The target is a bacterial host attachment protein, or possibly one domain of it: MSRTLIVITDGAHARFFLHEGPGMGLKPLSAEEMNADVPAGRDIMADRPGRSFSSVSEGRSAMEPKSDPRELVEKAFVSSVLERAEKLFAGQDAARIVIAADPGSLGEIRKALPHGLKDKLTATLDKDLTKIPVKDLPKHFEGVLAV

The starting nanobody, numbered sequentially along the chain: QVQLQESGGGLVAAGGSLRLSCAASGNTISGRAMGWYRQAPGKERELVASIFDEDFINYADSVKGRFTISRDNAKNTVYLAMASLKPEDTAVYYCAAAKSTSITFYNMNNPPNNYWGQGTQVTVSS

Computed backbone of the complex, before any changes:
């Protein structure tokens, strides 16, 4: 009877599931899936009037944004995932929450976790499971759920 | 593959302190979530504290502020420093290690698929 909300995310995609009891597997909440709307990845400075765009690109080490602008987008996405998780937690009458995400997203999740969910978090996994088919997901949670 | 051995238990007066150690062998504890659990007579085993790293530490409400979990990966050892002990803390204390290295946090009483130690008795006299 006790329900566990399962959140799977990688900072750009999020999937939600319910585990409703021992041996019950994972019930997808497919309508709740989220994807970040990230631009095609063209550089931000593409429409500069000056020449020498490559010089600006060479000086782009301060703007070498492997982390910075995409990390801001990822932080915002994680916050929106946690907001949805909080609504689903209440709406599905869940008693517990389990989160699986890549290590970077878990760091942000820990900082941003709503106060109402902190005491309900029973486990975290540092796995990016966002691309794993539903039929293959239960085995990844054997260490934390009776699937 | 991971063998765990607890030590440091014993009899202590209420208000006293103890430090439990859990020495691991057979494999490293580096990269594993580790925990301390306890079981009092007639009760189910319960989580006391868990640690993955400095950012992923959890305590049961009943021990917050009194107990401290720590790890020394170089010594392959996990510790539980217990202060302000109460008779209600009397139990067998077990060390546990997650078999899966992807688990970074536990807050549950009976996680499946752990390595478990044999336990050490802590008795707190009133």
């Amino acid at each position: 009877m006790s329900r566990t909300l399962i959140v799977i995310t990688d900072g750009a995609h999020a999937r939600f599931f319910l585990h409703e009891g021992p041996g019950m597997g994972l019930k997808p909440l497919s309508a709740e899936e989220m994807n970040a709307d990230v631009p095609a990845g063209r550089d931000i400075m593409a429409d500069r009037p000056g020449r020498s765009f490559s010089s600006v690109s060479e000086g782009r080490s301060a703007m070498e944004p492997k982390s910075d602008p995409r990390e801001l987008v990822e932080k915002a996405f994680v916050s929106s995932v946690l907001e949805r998780a909080e609504k689903l937690f209440a709406g599905q009458d869940a008693a517990r929450i389990v989160i699986a995400a890549d290590p970077g997203s878990l760091g942000e999740i820990r900082k941003a976790l709503p106060h109402g969910l902190k005491d309900k978090l029973t486990a975290t996994l540092d796995k990016d499971l966002t691309k794993i088919p539903v039929k293959d997901l239960p085995k990844h949670f054997e260490g934390v759920l009776a699937v | 593959q991971v063998q765990l051995q607890e030590s440091g238990g014993g009899l202590v007066a209420a208000g006293g302190s103890l430090r439990l150690s859990c020495a691991a062998s057979g494999n490293t504890i580096s990269g594993r979530a580790m925990g301390w659990y306890r079981q009092a007579p007639g009760k189910e085993r319960e989580l006391v504290a868990s640690i993955f790293d400095e950012d992923f530490i959890n305590y049961a409400d009943s021990v917050k502020g009194r107990f401290t979990i720590s790890r020394d990966n170089a010594k392959n050892t996990v510790y539980l420093a217990m202060a302000s002990l109460k008779p209600e803390d009397t139990a067998v204390y077990y060390c546990a290690a997650a078999k899966s290295t992807s688990i970074t946090f536990y807050n549950m009483n009976n996680p499946p698929n752990n390595y478990w130690g044999q336990g050490t008795q802590v008795t707190v006299s009133s």

All structures here were computed rather than measured, and the effect of each sequence change was inferred from a model's assessment of the predicted interface.

The first variant combined S102T and Y106R in the binder's CDR3. S102 had made a backbone hydrogen bond with target D126 and rested against K127, while Y106 only grazed target T122, G143 and V144. Predicted affinity fell sharply. The model could no longer place the binder reliably, so neither substitution could be singled out.

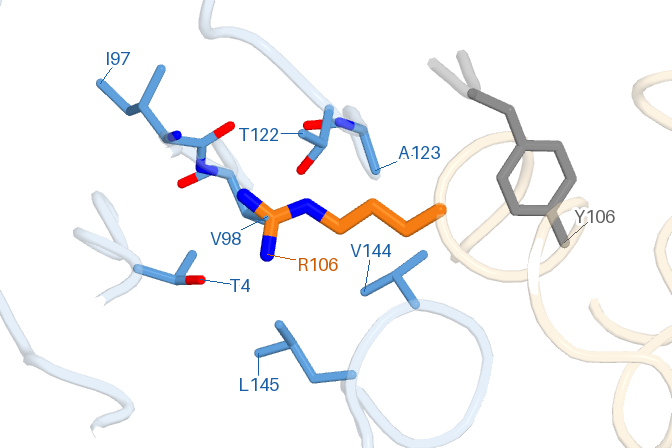
Y106R laid onto the earlier pose near target T122, A123 and V144, with the old side chain gray, the new one orange and target residues blue. These views use one predicted model apiece and draw its polar contacts as dashes; the discussion ignores those that don't recur across predictions.

Next came A98P and F105Y. Binder A98 had no persistent target contact, whereas F105 lay along target L121 to T124, hydrogen-bonding to T124 through its backbone. The pair was predicted to be beneficial and became the running best. Y105 kept the phenylalanine's contacts, P98 made none, and binder M108 left target T122. Proline may have stiffened the base of CDR3, but the contacts did not explain the gain.

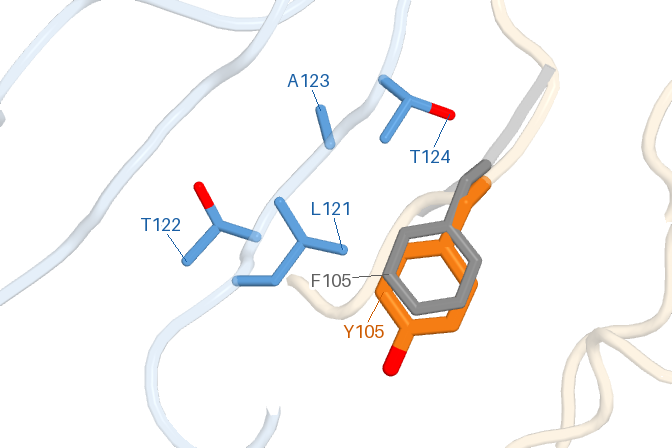
F105Y beside target L121, T122, A123 and T124.

P112N and N113G altered the far end of CDR3, where P112 had sat against target G143 and N113 had hydrogen-bonded to the E142 backbone. The modelled interaction got weaker. Neither new residue held on to the target, although binder D55 gained a hydrogen bond to R110. Lost contacts and a floppier loop could both have contributed.

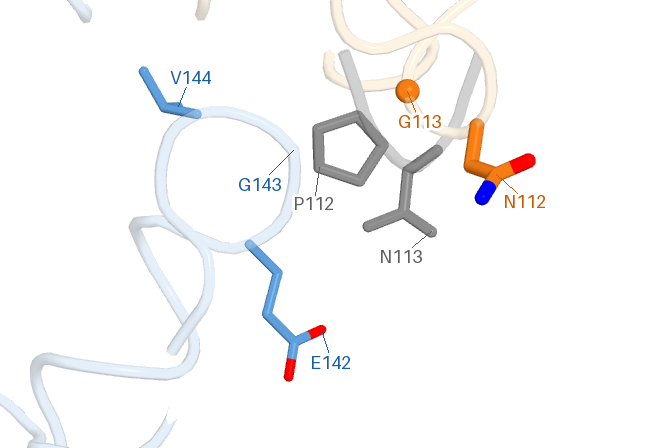
P112N and N113G near target E142, G143 and V144.

S102D and N107D put acids at CDR3 positions whose backbones paired with target D126 and T122, respectively. This variant was expected to be a much weaker binder. Both backbone bonds survived and D102 formed a salt bridge with target K127, but binder M108 and P112 lost their packing on V144 and G143. Added negative charge, some of it near target D126, may have cost more than the bridge repaid.

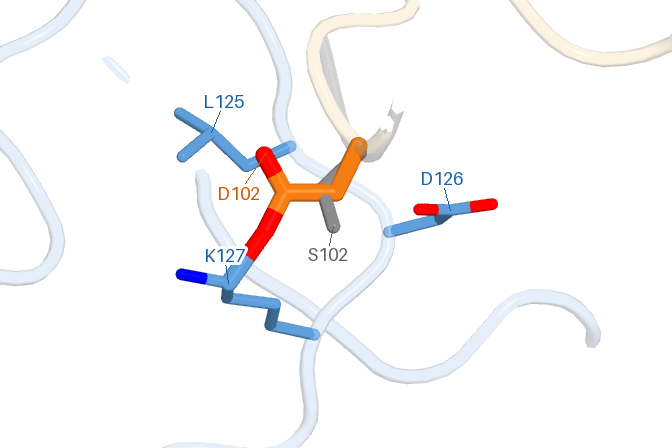
S102D beside target L125, D126 and K127.

N58K in CDR2 and P111V in CDR3 replaced residues with no lasting hold on the target. Predicted affinity rose, giving a new running best. K58 hydrogen-bonded to the backbone of target D119, V111 made no steady contact, and the pose shifted. Binder F56 moved from R110 to K118, S102 let go of D126 and K127, and Y105 now packed against G143 and bonded to its backbone. Y106 occupied the L121 to T124 stretch. Lysine's reach and a loop freed of a proline might each have favored this arrangement.

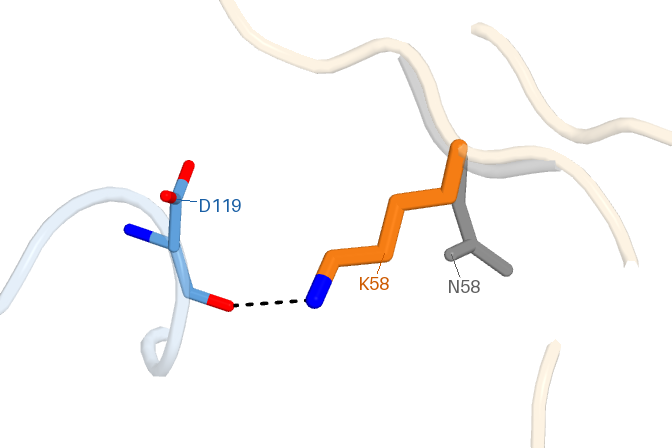
N58K near target D119, with the old binder laid onto the new pose.

The following variant carried S102W and I103Y. Binder S102 by then only brushed target T124 to D126, while I103 nestled against G143 and V144. The substitutions were predicted to be strongly deleterious, and no dependable pose emerged. Adjacent bulky rings may have crowded the loop where it ran along the target's strand.

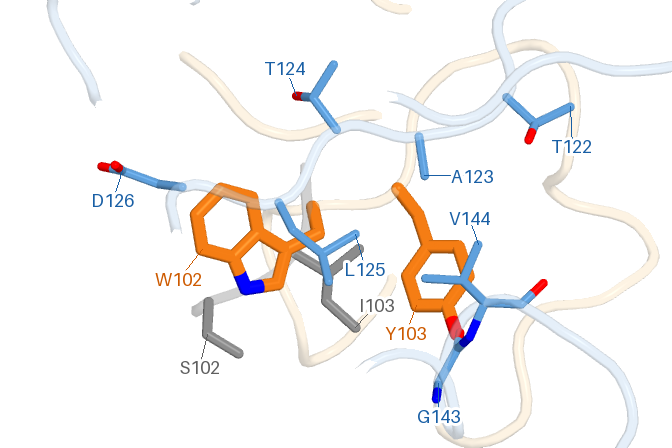
S102W and I103Y laid onto the earlier pose near target T124, D126, G143 and V144.

D55E in CDR2 was then paired with Y106H. Binder D55 scarcely reached target K118, but Y106 packed along L121 to T124, hydrogen-bonded to R110 and T124, and paired its backbone with T122. The variant was predicted to bind far more weakly. Its placement was uncertain; histidine's shorter ring plausibly could not do the tyrosine's work, though D55E might also have mattered.

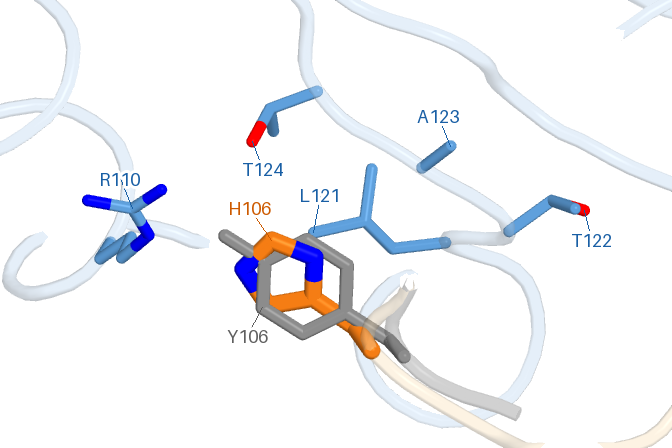
Y106H with target R110 and L121 to T124.

D55E appeared again with Y106L, replacing the same peripheral aspartate and central tyrosine. The modelled interaction became much weaker. In a shifted pose, E55 had no steady contact and L106 merely skimmed target T122, A123 and V144. Binder F52 and F56 gained packing on R110 and S102 regained its bond to D126, apparently too little compensation for losing a ring and hydroxyl.

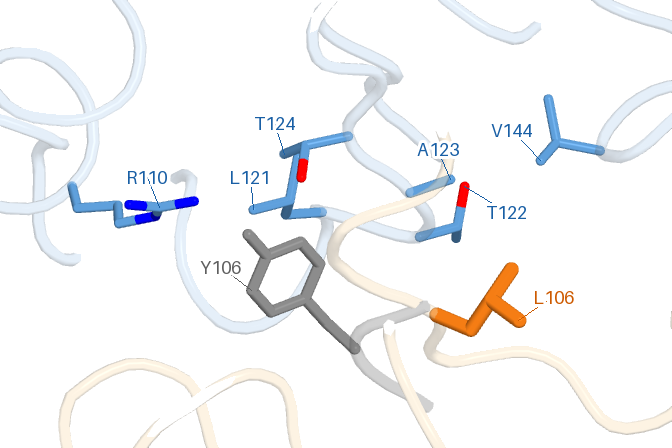
Y106L among target R110, L121 to T124 and V144.

A33P changed a CDR1 residue that had no sustained contact with the target. Predicted affinity rose substantially, and this became the running best. P33 itself made no steady contact either, yet binder F52 now packed on target R110, and F56 on R110 and L113, while P112 left G143. The effect was presumably indirect, with proline restraining the backbone and helping to position neighboring CDR2.

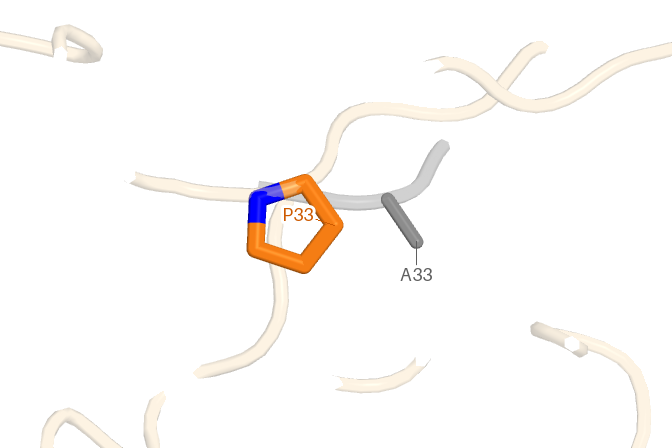
A33P, with no target residue close enough to be drawn.

F56L and Y105D removed aromatic rings from the binder. F56 had packed against target R110, L113, K118 and L121, and Y105 had hydrogen-bonded to the G143 backbone. A far weaker binder was expected, and the model settled on no convincing complex. Leucine probably covered less of that patch and aspartate probably lacked tyrosine's reach, but their shares could not be separated.

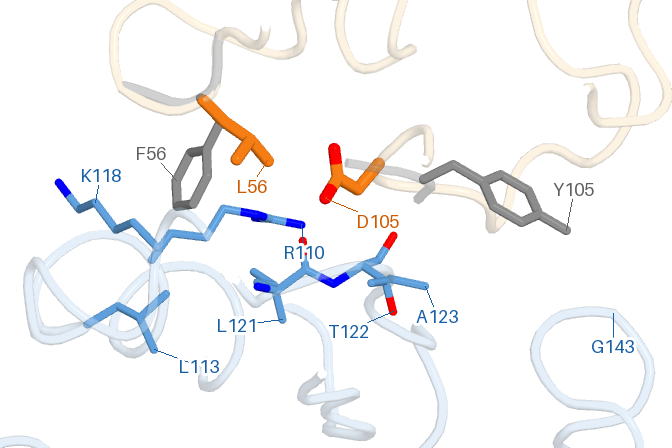
F56L and Y105D laid onto the earlier pose near target R110, L113, K118, L121 and G143.

I103V and Y106N shortened the binder's side chains against target G143 and V144 and against R110 and L121 to T124, respectively. Predicted affinity dropped steeply. With no trustworthy pose, lost packing was a likely but unconfirmed explanation.

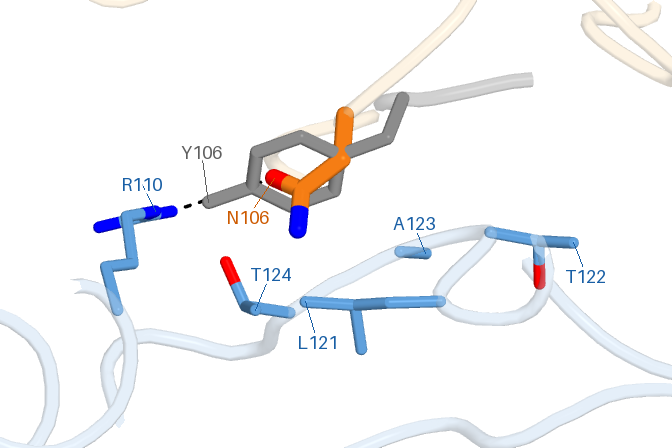
Y106N beside target R110 and L121 to T124.

D55G accompanied I103N, replacing the binder's light touch on target K118 and its hydrophobic contact with G143 and V144. The combination was predicted to be highly deleterious, leaving the binding mode unresolved. A polar amide probably suited the V144 surface poorly, and glycine may also have loosened CDR2.

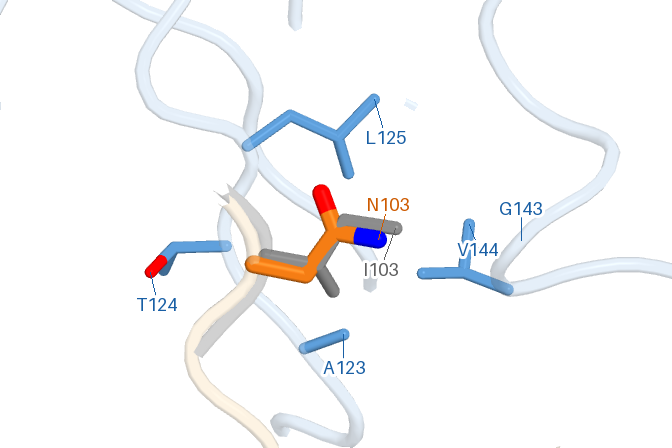
I103N near target A123 to L125, G143 and V144.

D55G was also tried with Y106R, again changing the aspartate near target K118 and the tyrosine spanning R110 and L121 to T124. The modelled interaction weakened greatly, with no reliable docking. Arginine would have brought positive charge near target R110, although losing the tyrosine was the theme shared by every substitution at this position.

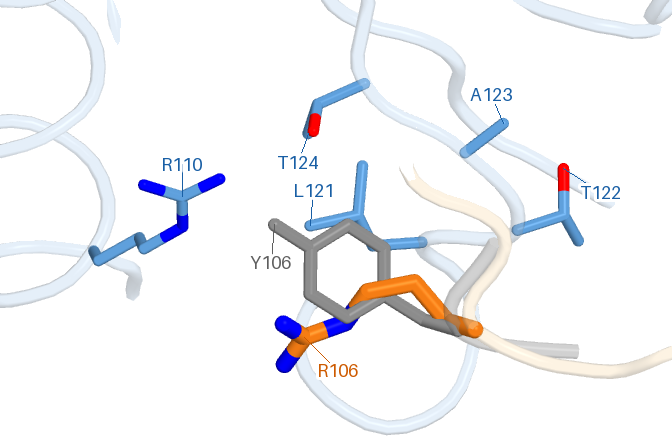
Y106R with target R110 and L121 to T124.

F52E alone replaced the CDR2 ring lying against target R110. The variant was predicted to bind more weakly. Binder E52 and D53 both formed salt bridges with R110, but F56 lost L121 and Y106 lost its hydrogen bond to T124. Aromatic packing on the arginine seemed to support the surrounding interface better than charge pairing did.

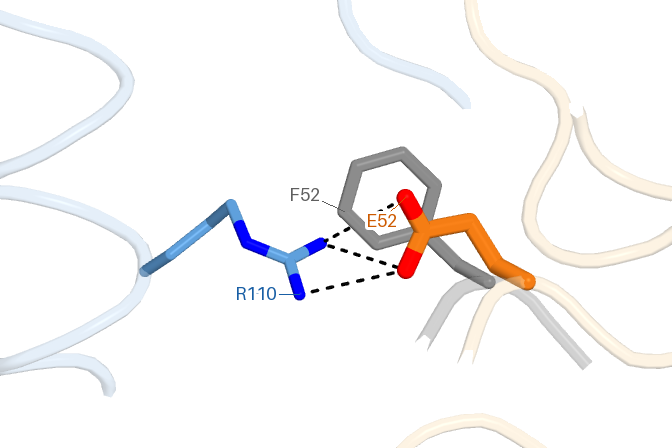
F52E beside target R110.

F52P and D55W changed that same ring on target R110 and the aspartate near K118. Predicted affinity fell markedly. Neither newcomer engaged the target steadily, and binder F56, K58 and Y106 lost contacts with R110, D119 and T124, respectively. Besides the missing ring, distortion of CDR2 was a plausible cause.

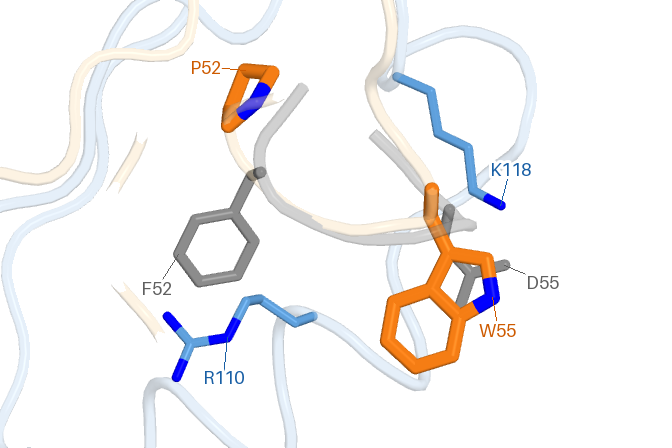
F52P and D55W near target R110 and K118.

The best design overall carried A33P, N58K, A98P, F105Y and P111V, had a confidently modelled interface, and was predicted to bind far more tightly than the start: QVQLQESGGGLVAAGGSLRLSCAASGNTISGRPMGWYRQAPGKERELVASIFDEDFIKYADSVKGRFTISRDNAKNTVYLAMASLKPEDTAVYYCAAPKSTSITYYNMNNVPNNYWGQGTQVTVSS

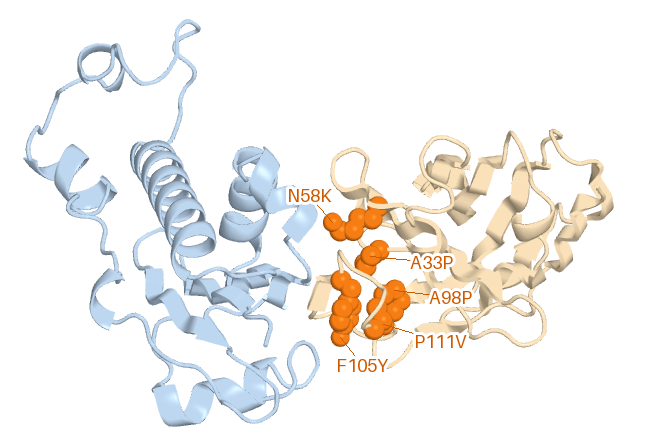
The final complex, with the target pale blue, the binder pale orange and side chains that differ from the start as orange spheres.

For this target, the predictions favor a CDR3 whose backbone pairs with T122, T124 and D126, through binder S102, T104, Y106 and N107. They favor tyrosine at 106 to cover target L121 to T124 and reach R110, isoleucine at 103 against G143 and V144, and tyrosine at 105 to bond with the G143 backbone. In CDR2, they favor aromatic rings at 52 and 56 against the patch around target R110 and lysine at 58 reaching D119, supported by proline at 33.

The predictions argue against trading packing for salt bridges, enlarging binder 102 and 103 together, and replacing Y106, I103 or F56. Most of those warnings came from paired substitutions; only the benefit of A33P and the cost of F52E were isolated.